# Reading the interface of a minibinder against methylglyoxal synthase

A phenylalanine in a helix near the C-terminus is the landmark of this site on methylglyoxal synthase from Treponema socranskii, with side chains from two helices of an 87-residue minibinder gathered around its ring. All structures and outcomes here are computed, and no statement about binding has been tested by experiment.

Target sequence: MRRKLRIALVAHDNRKADIVDWALNNAEMLSQHRLFGTGTTGTLVRESFMKRGIASDITCMHSGPMGGDAEIAALVVRKEIDFAVFFIDDLNPQPHEADIQMLLRQCRIHNIPIACNRYSADLMITSSLWDDAGYVPKDPIYAPFDRKAFEESLKVKE

Starting binder: ESKSKKLARLALRLYDEALERYKNDPEKIKAANQYMNRFFQVLKKSQALGNKSEALLMALKQILKDMIIRMDGTIAEARAAVRDALQ

In silico complex, binder last:
């Protein structure tokens, strides 16, 4: 009943040490899964696992400022991510805030669990649902698309 | 014509293409409907503000890029389609 997960690891600059420490403290579990990280975060986690002699399957995207957040978001949109851990730094303005908000939005739209802080990540990985192959999350329920109303809205004079 | 309406016409074109291309793929059809519904909710907010909100315009653009990616487009194709629609 256990399945191999595809896990995104993303952290703002001031949170990278925390996500690396979290990953090391959970390395036995994380080494069983496919990991995807932005270039800097992914590289730091991979290097930290290598120093401990831990084999890992980590794909490093570009850095966040170079479009790595968008690359992770594209994986979420394509249904290629099962869980996201994104340690957010709300105390510092982020120059690529739109990309950050897009990633969070995609996880919510696609019903992908996302932990934005360490305590949430700890709770997620201890859940009986974490890697339960028998659990199929239900898609979020949204109002149906009203094409007729949409087309009528385009006739309104601007 | 506002940028929001130009994006709305791109949205309908993408929706029609998805319905035809993926007519035997219920998950893709469900996703297309969800993106259109979300696009419409943001479009209504943009129209209520006279289509002058740059933040809502950015949201409309991103929803269409996401839809293209979900319908097997590349990031580059998604960016180009939105850019071309606004020319």
């Amino acid at each position: 009943m256990r399945r191999k997960l595809r896990i995104a690891l993303v952290a703002h600059d001031n949170r990278k040490a925390d996500i690396v420490d979290w990953a090391l403290n959970n390395a036995e579990m994380l080494s069983q899964h496919r990991l995807f990280g932005t270039g800097t975060t992914g590289t730091l986690v991979r290097e930290s696992f290598m120093k401990r002699g831990i084999a890992s399957d980590i794909t490093c995207m570009h850095s966040g400022p170079m479009g790595g957040d968008a690359e992770i978001a594209a994986l979420v949109v394509r249904k290629e991510i099962d869980f996201a851990v994104f340690f957010i730094d709300d105390l510092n303005p982020q120059p690529h805030e739109a990309d950050i908000q897009m990633l969070l939005r995609q996880c919510r739209i696609h019903n992908i669990p996302i932990a934005c802080n360490r305590y949430s990540a700890d709770l997620m990985i201890t859940s009986s649902l974490w890697d339960d192959a028998g659990y199929v999350p239900k898609d979020p329920i949204y109002a149906p698309f009203d094409r007729k109303a949409f087309e009528e809205s385009l006739k309104v004079k601007e | 014509e506002s940028k929001s309406k130009k994006l709305a016409r791109l949205a309908l074109r993408l929706y029609d293409e998805a319905l035809e291309r993926y007519k035997n793929d219920p998950e893709k059809i469900k996703a297309a409907n969800q993106y259109m519904n979300r696009f419409f909710q943001v479009l209504k907010k943009s129209q209520a503000l006279g289509n002058k909100s740059e933040a809502l315009l950015m949201a409309l653009k991103q929803i269409l890029k996401d839809m293209i990616i979900r319908m097997d487009g590349t990031i580059a194709e998604a960016r180009a389609a939105v850019r071309d629609a606004l020319q």

That ring is target F150. Binder helices 1 and 2 cover it along with target F145 and L154, while helices 3 and 4 lie against target A74, V77 and R78. Mutations are always in the binder, and each mutant is made from, and compared with, the best design so far.

## 1. Q47S and D66V

Q47 hydrogen-bonds to the backbone of target S153, while D66 rests on target V77 and hydrogen-bonds to target Q106. With both replaced, predicted affinity is higher, and the pair is carried forward. S47 has no lasting contact, but V66 packs against target V77 and Q106. A nonpolar side chain plausibly suits that valine neighbour, though this mutant cannot separate the two mutations.

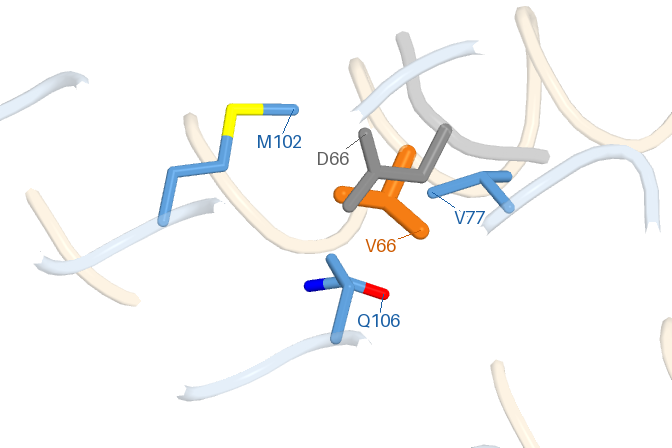
D66V beside target V77, M102 and Q106, with the old side chain gray, the new one orange and target residues blue. These views use one predicted model apiece and draw its polar contacts as dashes; only those that persist from model to model count as bonds in the text.

## 2. N37L and V66S

N37 hydrogen-bonds to the backbone of target A143 and lies along target P144 and F145; V66 covers target V77 and Q106. This mutant is far inferior by the score and is dropped. It has no reliable modelled placement, so blaming the loss of either the hydrogen bond or the packing would be conjecture.

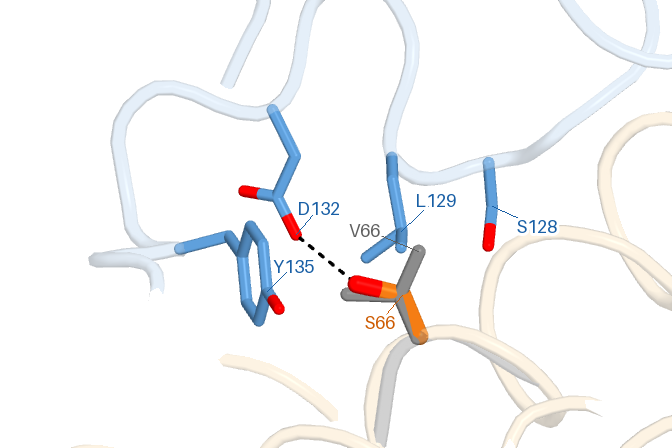
V66S, with the previous binder superposed on the new pose, and target S128, L129, D132 and Y135.

## 3. Y35F, N37V, F40H and V66N

Y35 and N37 hydrogen-bond to target H110 and A143 respectively, F40 nestles among target F145, A149, F150 and S153, and V66 sits on target V77. Predicted affinity is essentially unchanged, and nothing is kept. F35 and V37 lose their hydrogen bonds, though V37 still packs. H40 trades target F145 for a hydrogen bond to target S153, and N66 stays on target V77. Gains and losses may cancel.

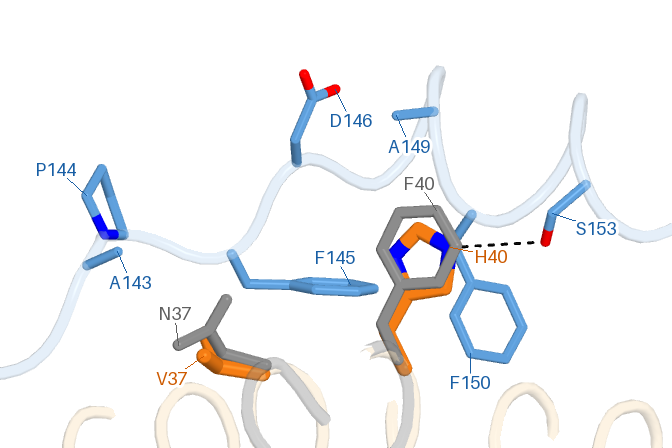
F40H and N37V with target A143, P144, F145, A149, F150 and S153.

## 4. K5Y and L12Y

In helix 1, K5 hydrogen-bonds to the backbone of target L154 and V156, and L12 leans on target F150. The mutations are expected to reduce affinity sharply and are discarded. No dependable pose emerges. Tyrosine may be too bulky at 12, or unable to replace lysine's bonds at 5.

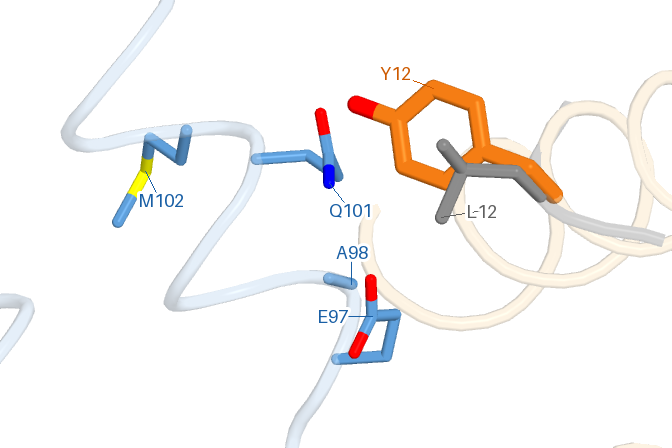
L12Y, with the previous binder overlaid on the new pose, and target E97, A98, Q101 and M102.

## 5. V66D

V66, against target V77 and Q106, reverts to aspartate. Predicted affinity is slightly lower, so valine stays. D66 recovers its hydrogen bond to target Q106, which perhaps fails to repay the cost of placing a charge beside target V77. This suggests that valine supplies at least some of the first mutant's gain.

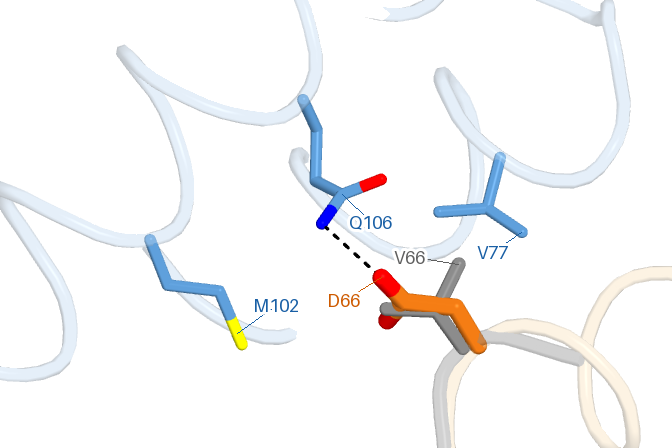
V66D with target V77, M102 and Q106.

## 6. L43K

L43, in helix 2, is part of the cluster around target F150. The mutant is level by the score and is not adopted. K43 leaves the ring for a salt bridge with target E158, possibly an even exchange of packing for charge pairing.

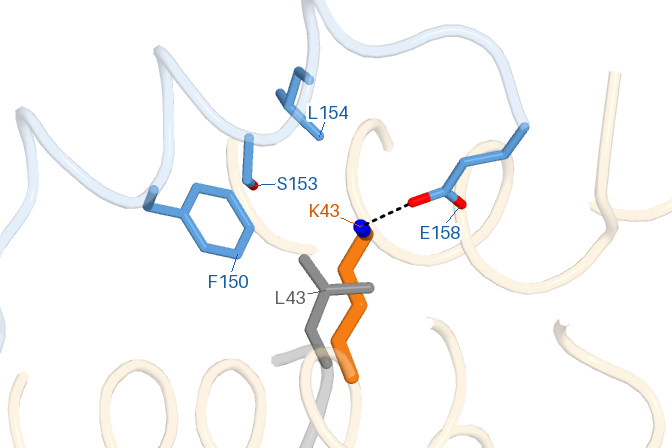
L43K with target F150, S153, L154 and E158.

## 7. E1P and K6R

E1 only grazes target E158, and K6 has no regular partner on the target. Predicted affinity hardly moves, and neither mutation is retained. P1 and R6 are just as uninvolved, which probably explains the indifference.

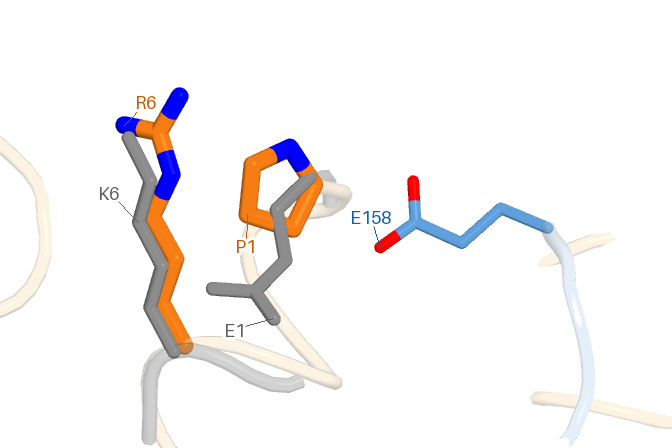
E1P and K6R with target E158.

## 8. E1K

The same terminal glutamate, brushing target E158, now has its charge reversed. Affinity is expected to stay about the same, and E1 remains. K1 forms no lasting contact, perhaps because a chain end is too mobile to hold a salt bridge.

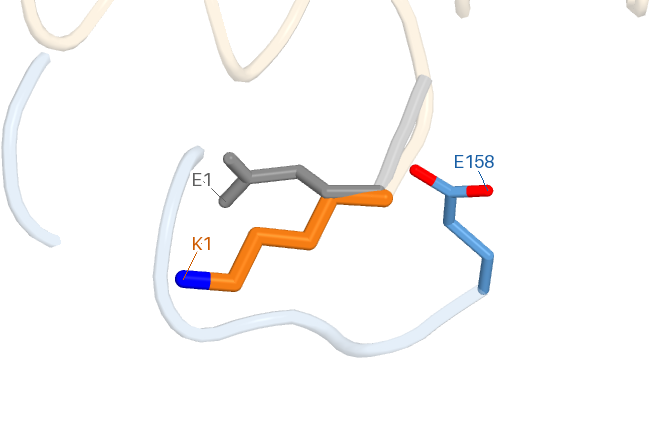
E1K with target E158.

## 9. Q62E

Q62, in helix 3, just reaches target M102 and R105. The mutation is expected to enhance affinity, giving a new best design so far. E62 forms a salt bridge with target R105. Glutamate and glutamine are nearly the same size, so the added charge is the likely cause.

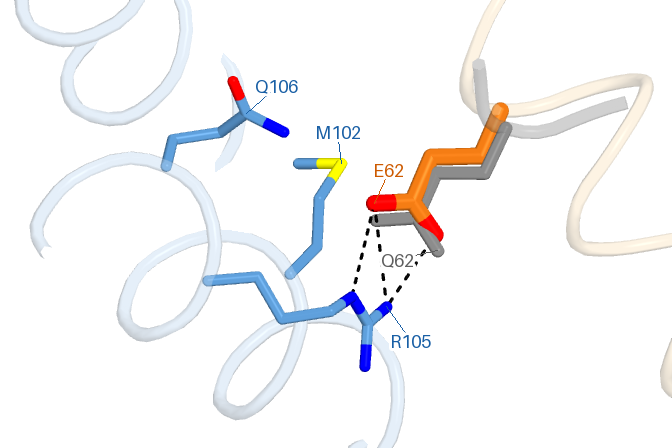
Q62E with target M102, R105 and Q106.

## 10. L43F, M58Q, A59R and V66N

L43 touches target F150, and V66 touches target V77 and Q106; M58 and A59 have no stable target contacts. The mutant is superior by the score, and all four mutations go forward. F43 now lies on target L154, R59 packs against target R105 despite their like charges, N66 keeps target V77, and Q58 remains unengaged. Binder N51 also gains a hydrogen bond to target E158. Broader packing may account for the gain, but no single mutation can claim it.

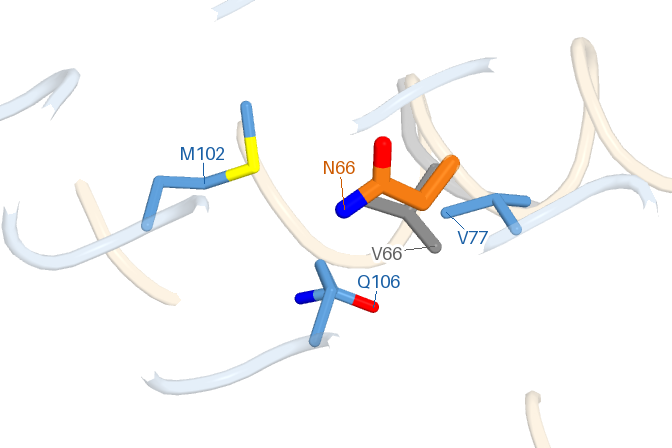
V66N with target V77, M102 and Q106.

## 11. F40H and S47L

F40 spans target F145, A149, F150 and S153, whereas S47 holds nothing on the target. Predicted affinity is comparable, and the pair is set aside. H40 again gives up target F145 and hydrogen-bonds to target S153, which L47 also touches. These additions may offset the smaller ring.

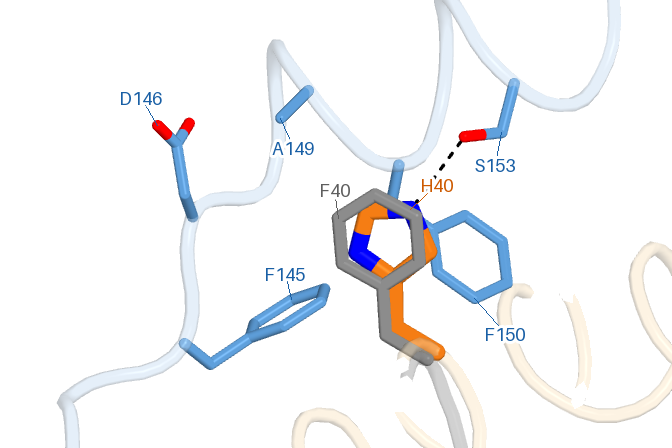
F40H with target F145, D146, A149, F150 and S153.

## 12. N37E, R59E, E62D and N66D

N37 bonds to the backbone of target A143, R59 and E62 both engage target R105, and N66 meets target V77. Predicted affinity is much lower, and the mutant is rejected. D62 and D66 each form a salt bridge with target R105, yet E59 loses contact and E37 cannot donate the backbone hydrogen bond. That loss, or crowding of acids on helix 3, may outweigh the charge pairing.

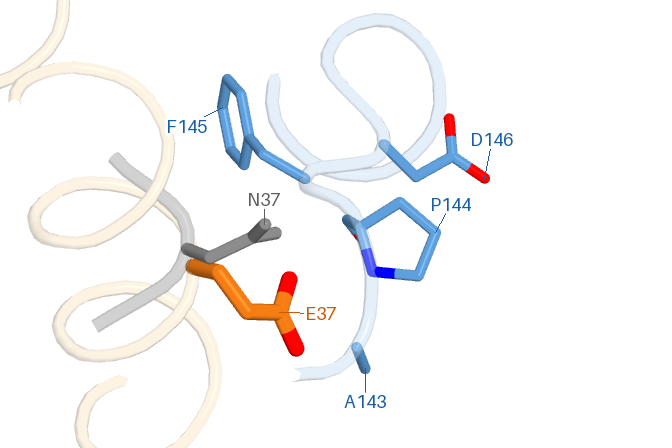
N37E with target A143, P144, F145 and D146.

## 13. S47L and A80Q

Neither S47 in helix 2 nor A80 in helix 4 makes sustained contact with the target. By the score this mutant is markedly inferior, so both residues stay. L47 reaches target S153, Q80 finds no partner, and binder N51 loses its bond to target E158. Since L47 is tolerated in mutant 11, the contacts do not readily explain so large a fall.

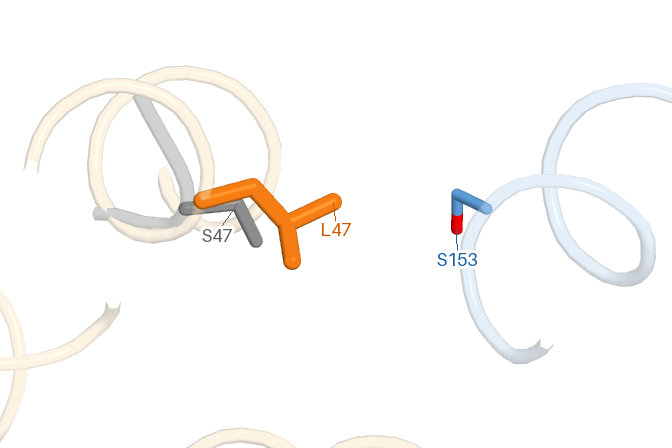
S47L with target S153.

## 14. A11M and Y35L

A11 skims target F150, and Y35 by now only brushes target V77, Q106 and H110. Together the mutations are expected to reduce affinity greatly, and they are dropped. Neither new side chain holds the target. Disturbed packing within the binder is possible, but the interface offers no clear cause.

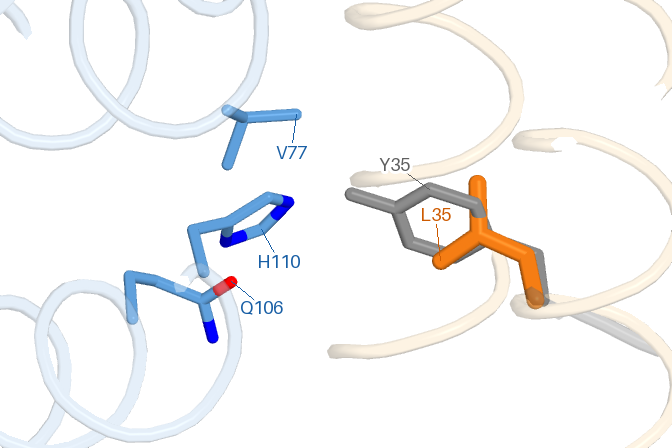
Y35L with target V77, Q106 and H110.

## 15. Y15Q and F43L

Y15 rests against target F145, and F43 against target L154. Predicted affinity is far lower, and both rings are kept. The mutant cannot be placed with confidence. Leucine serves at 43 in earlier designs, which casts suspicion on Y15Q without isolating it.

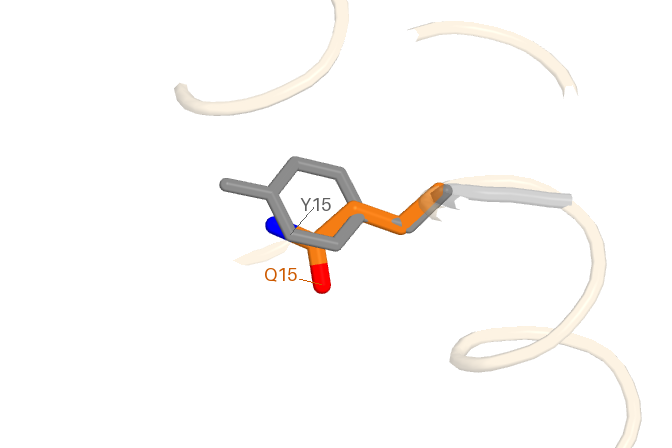
Y15Q, with the previous binder superposed on the new pose.

## 16. D16E and T74D

D16 forms a salt bridge with target R147, and T74, in a loop, lightly touches target R78. The mutant proves much inferior by the score and is not kept. E16 preserves the bridge but comes near target E151, D74 gains nothing, and binder I69 and I75 each lose some packing. Charge repulsion or a shifted loop could be responsible.

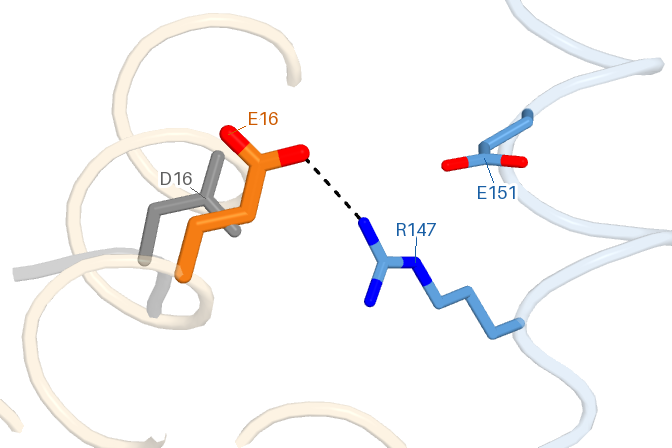
D16E with target R147 and E151.

## 17. F43L and N66D

F43 covers target L154, and N66 covers target V77. Restoring the starting residues is expected to reduce affinity severely, so neither reversion is adopted. There is no trustworthy pose to inspect. Because L43 and D66 coexist in earlier designs, their effect probably depends on the surrounding mutations.

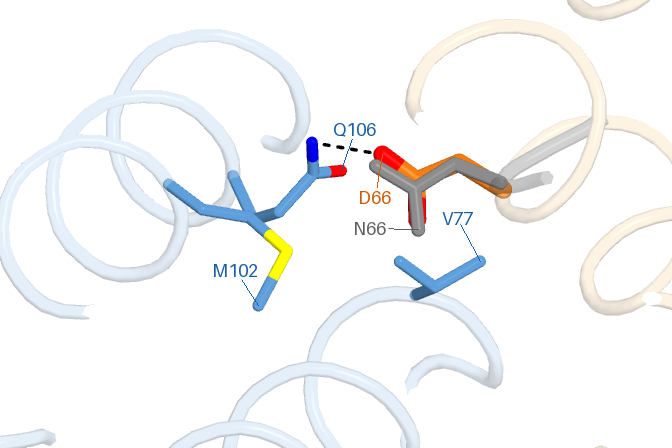
N66D with target V77, M102 and Q106.

## 18. I75F

I75, in helix 4, fits against target E71 and A74. This mutation alone leaves predicted affinity drastically lower, and isoleucine stays. No convincing arrangement of the complex results. A rigid ring may be too large to sit against the target helix here.

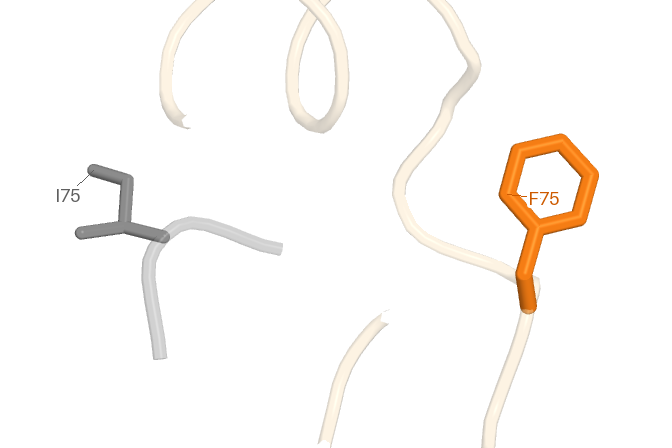
I75F, with the previous binder overlaid on the new pose.

## 19. R59E and N66E

R59 lies along target R105, and N66 on target V77. The mutant is far inferior by the score and is discarded. Its placement is uncertain, but as in mutant 12, positions 59, 62 and 66 are all acidic, and they may repel one another along the helix face.

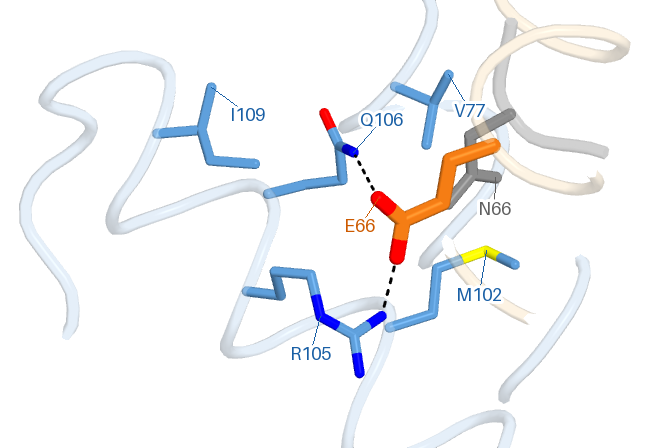
N66E with target V77, M102, R105, Q106 and I109.

## The resulting design

The best design overall is mutant 10, which differs from the start by L43F, Q47S, M58Q, A59R, Q62E and D66N. Its predicted affinity is far higher than the starting binder's, and its interface is modelled with moderate confidence.

Final binder: ESKSKKLARLALRLYDEALERYKNDPEKIKAANQYMNRFFQVFKKSSALGNKSEALLQRLKEILKNMIIRMDGTIAEARAAVRDALQ

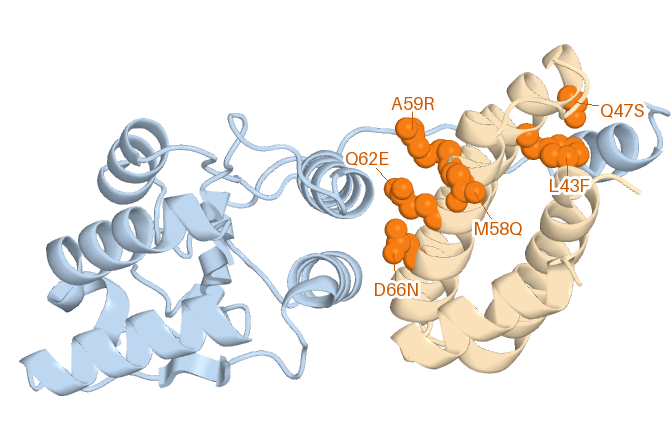
The final complex, with the target pale blue, the binder pale orange and side chains that differ from the start as orange spheres.

## What this target wants

The predictions favor a broad nonpolar cover over target F145, F150 and L154, supplied by binder L12, Y15, M36, F39, F40 and F43. Polar contacts surround it: binder K5 and N37 bond to the target's backbone, and binder D16 pairs with target R147. Their individual contributions remain unresolved, and valine at 37 and histidine at 40 are tolerated in some combinations.

On the other patch, the clearest predicted gain comes from glutamate at binder 62, facing target R105. Binder 66, beside target V77, fares best with uncharged valine or asparagine, while binder I69 and I75 provide aliphatic packing around target A74.

The predictions disfavor phenylalanine at binder 75 and a row of acids at 59, 62 and 66, as well as the paired mutations that replace binder K5 and L12 or Y15 and F43. Changes at the binder's first residue achieve little, but sparse target contact does not make a position safe to mutate.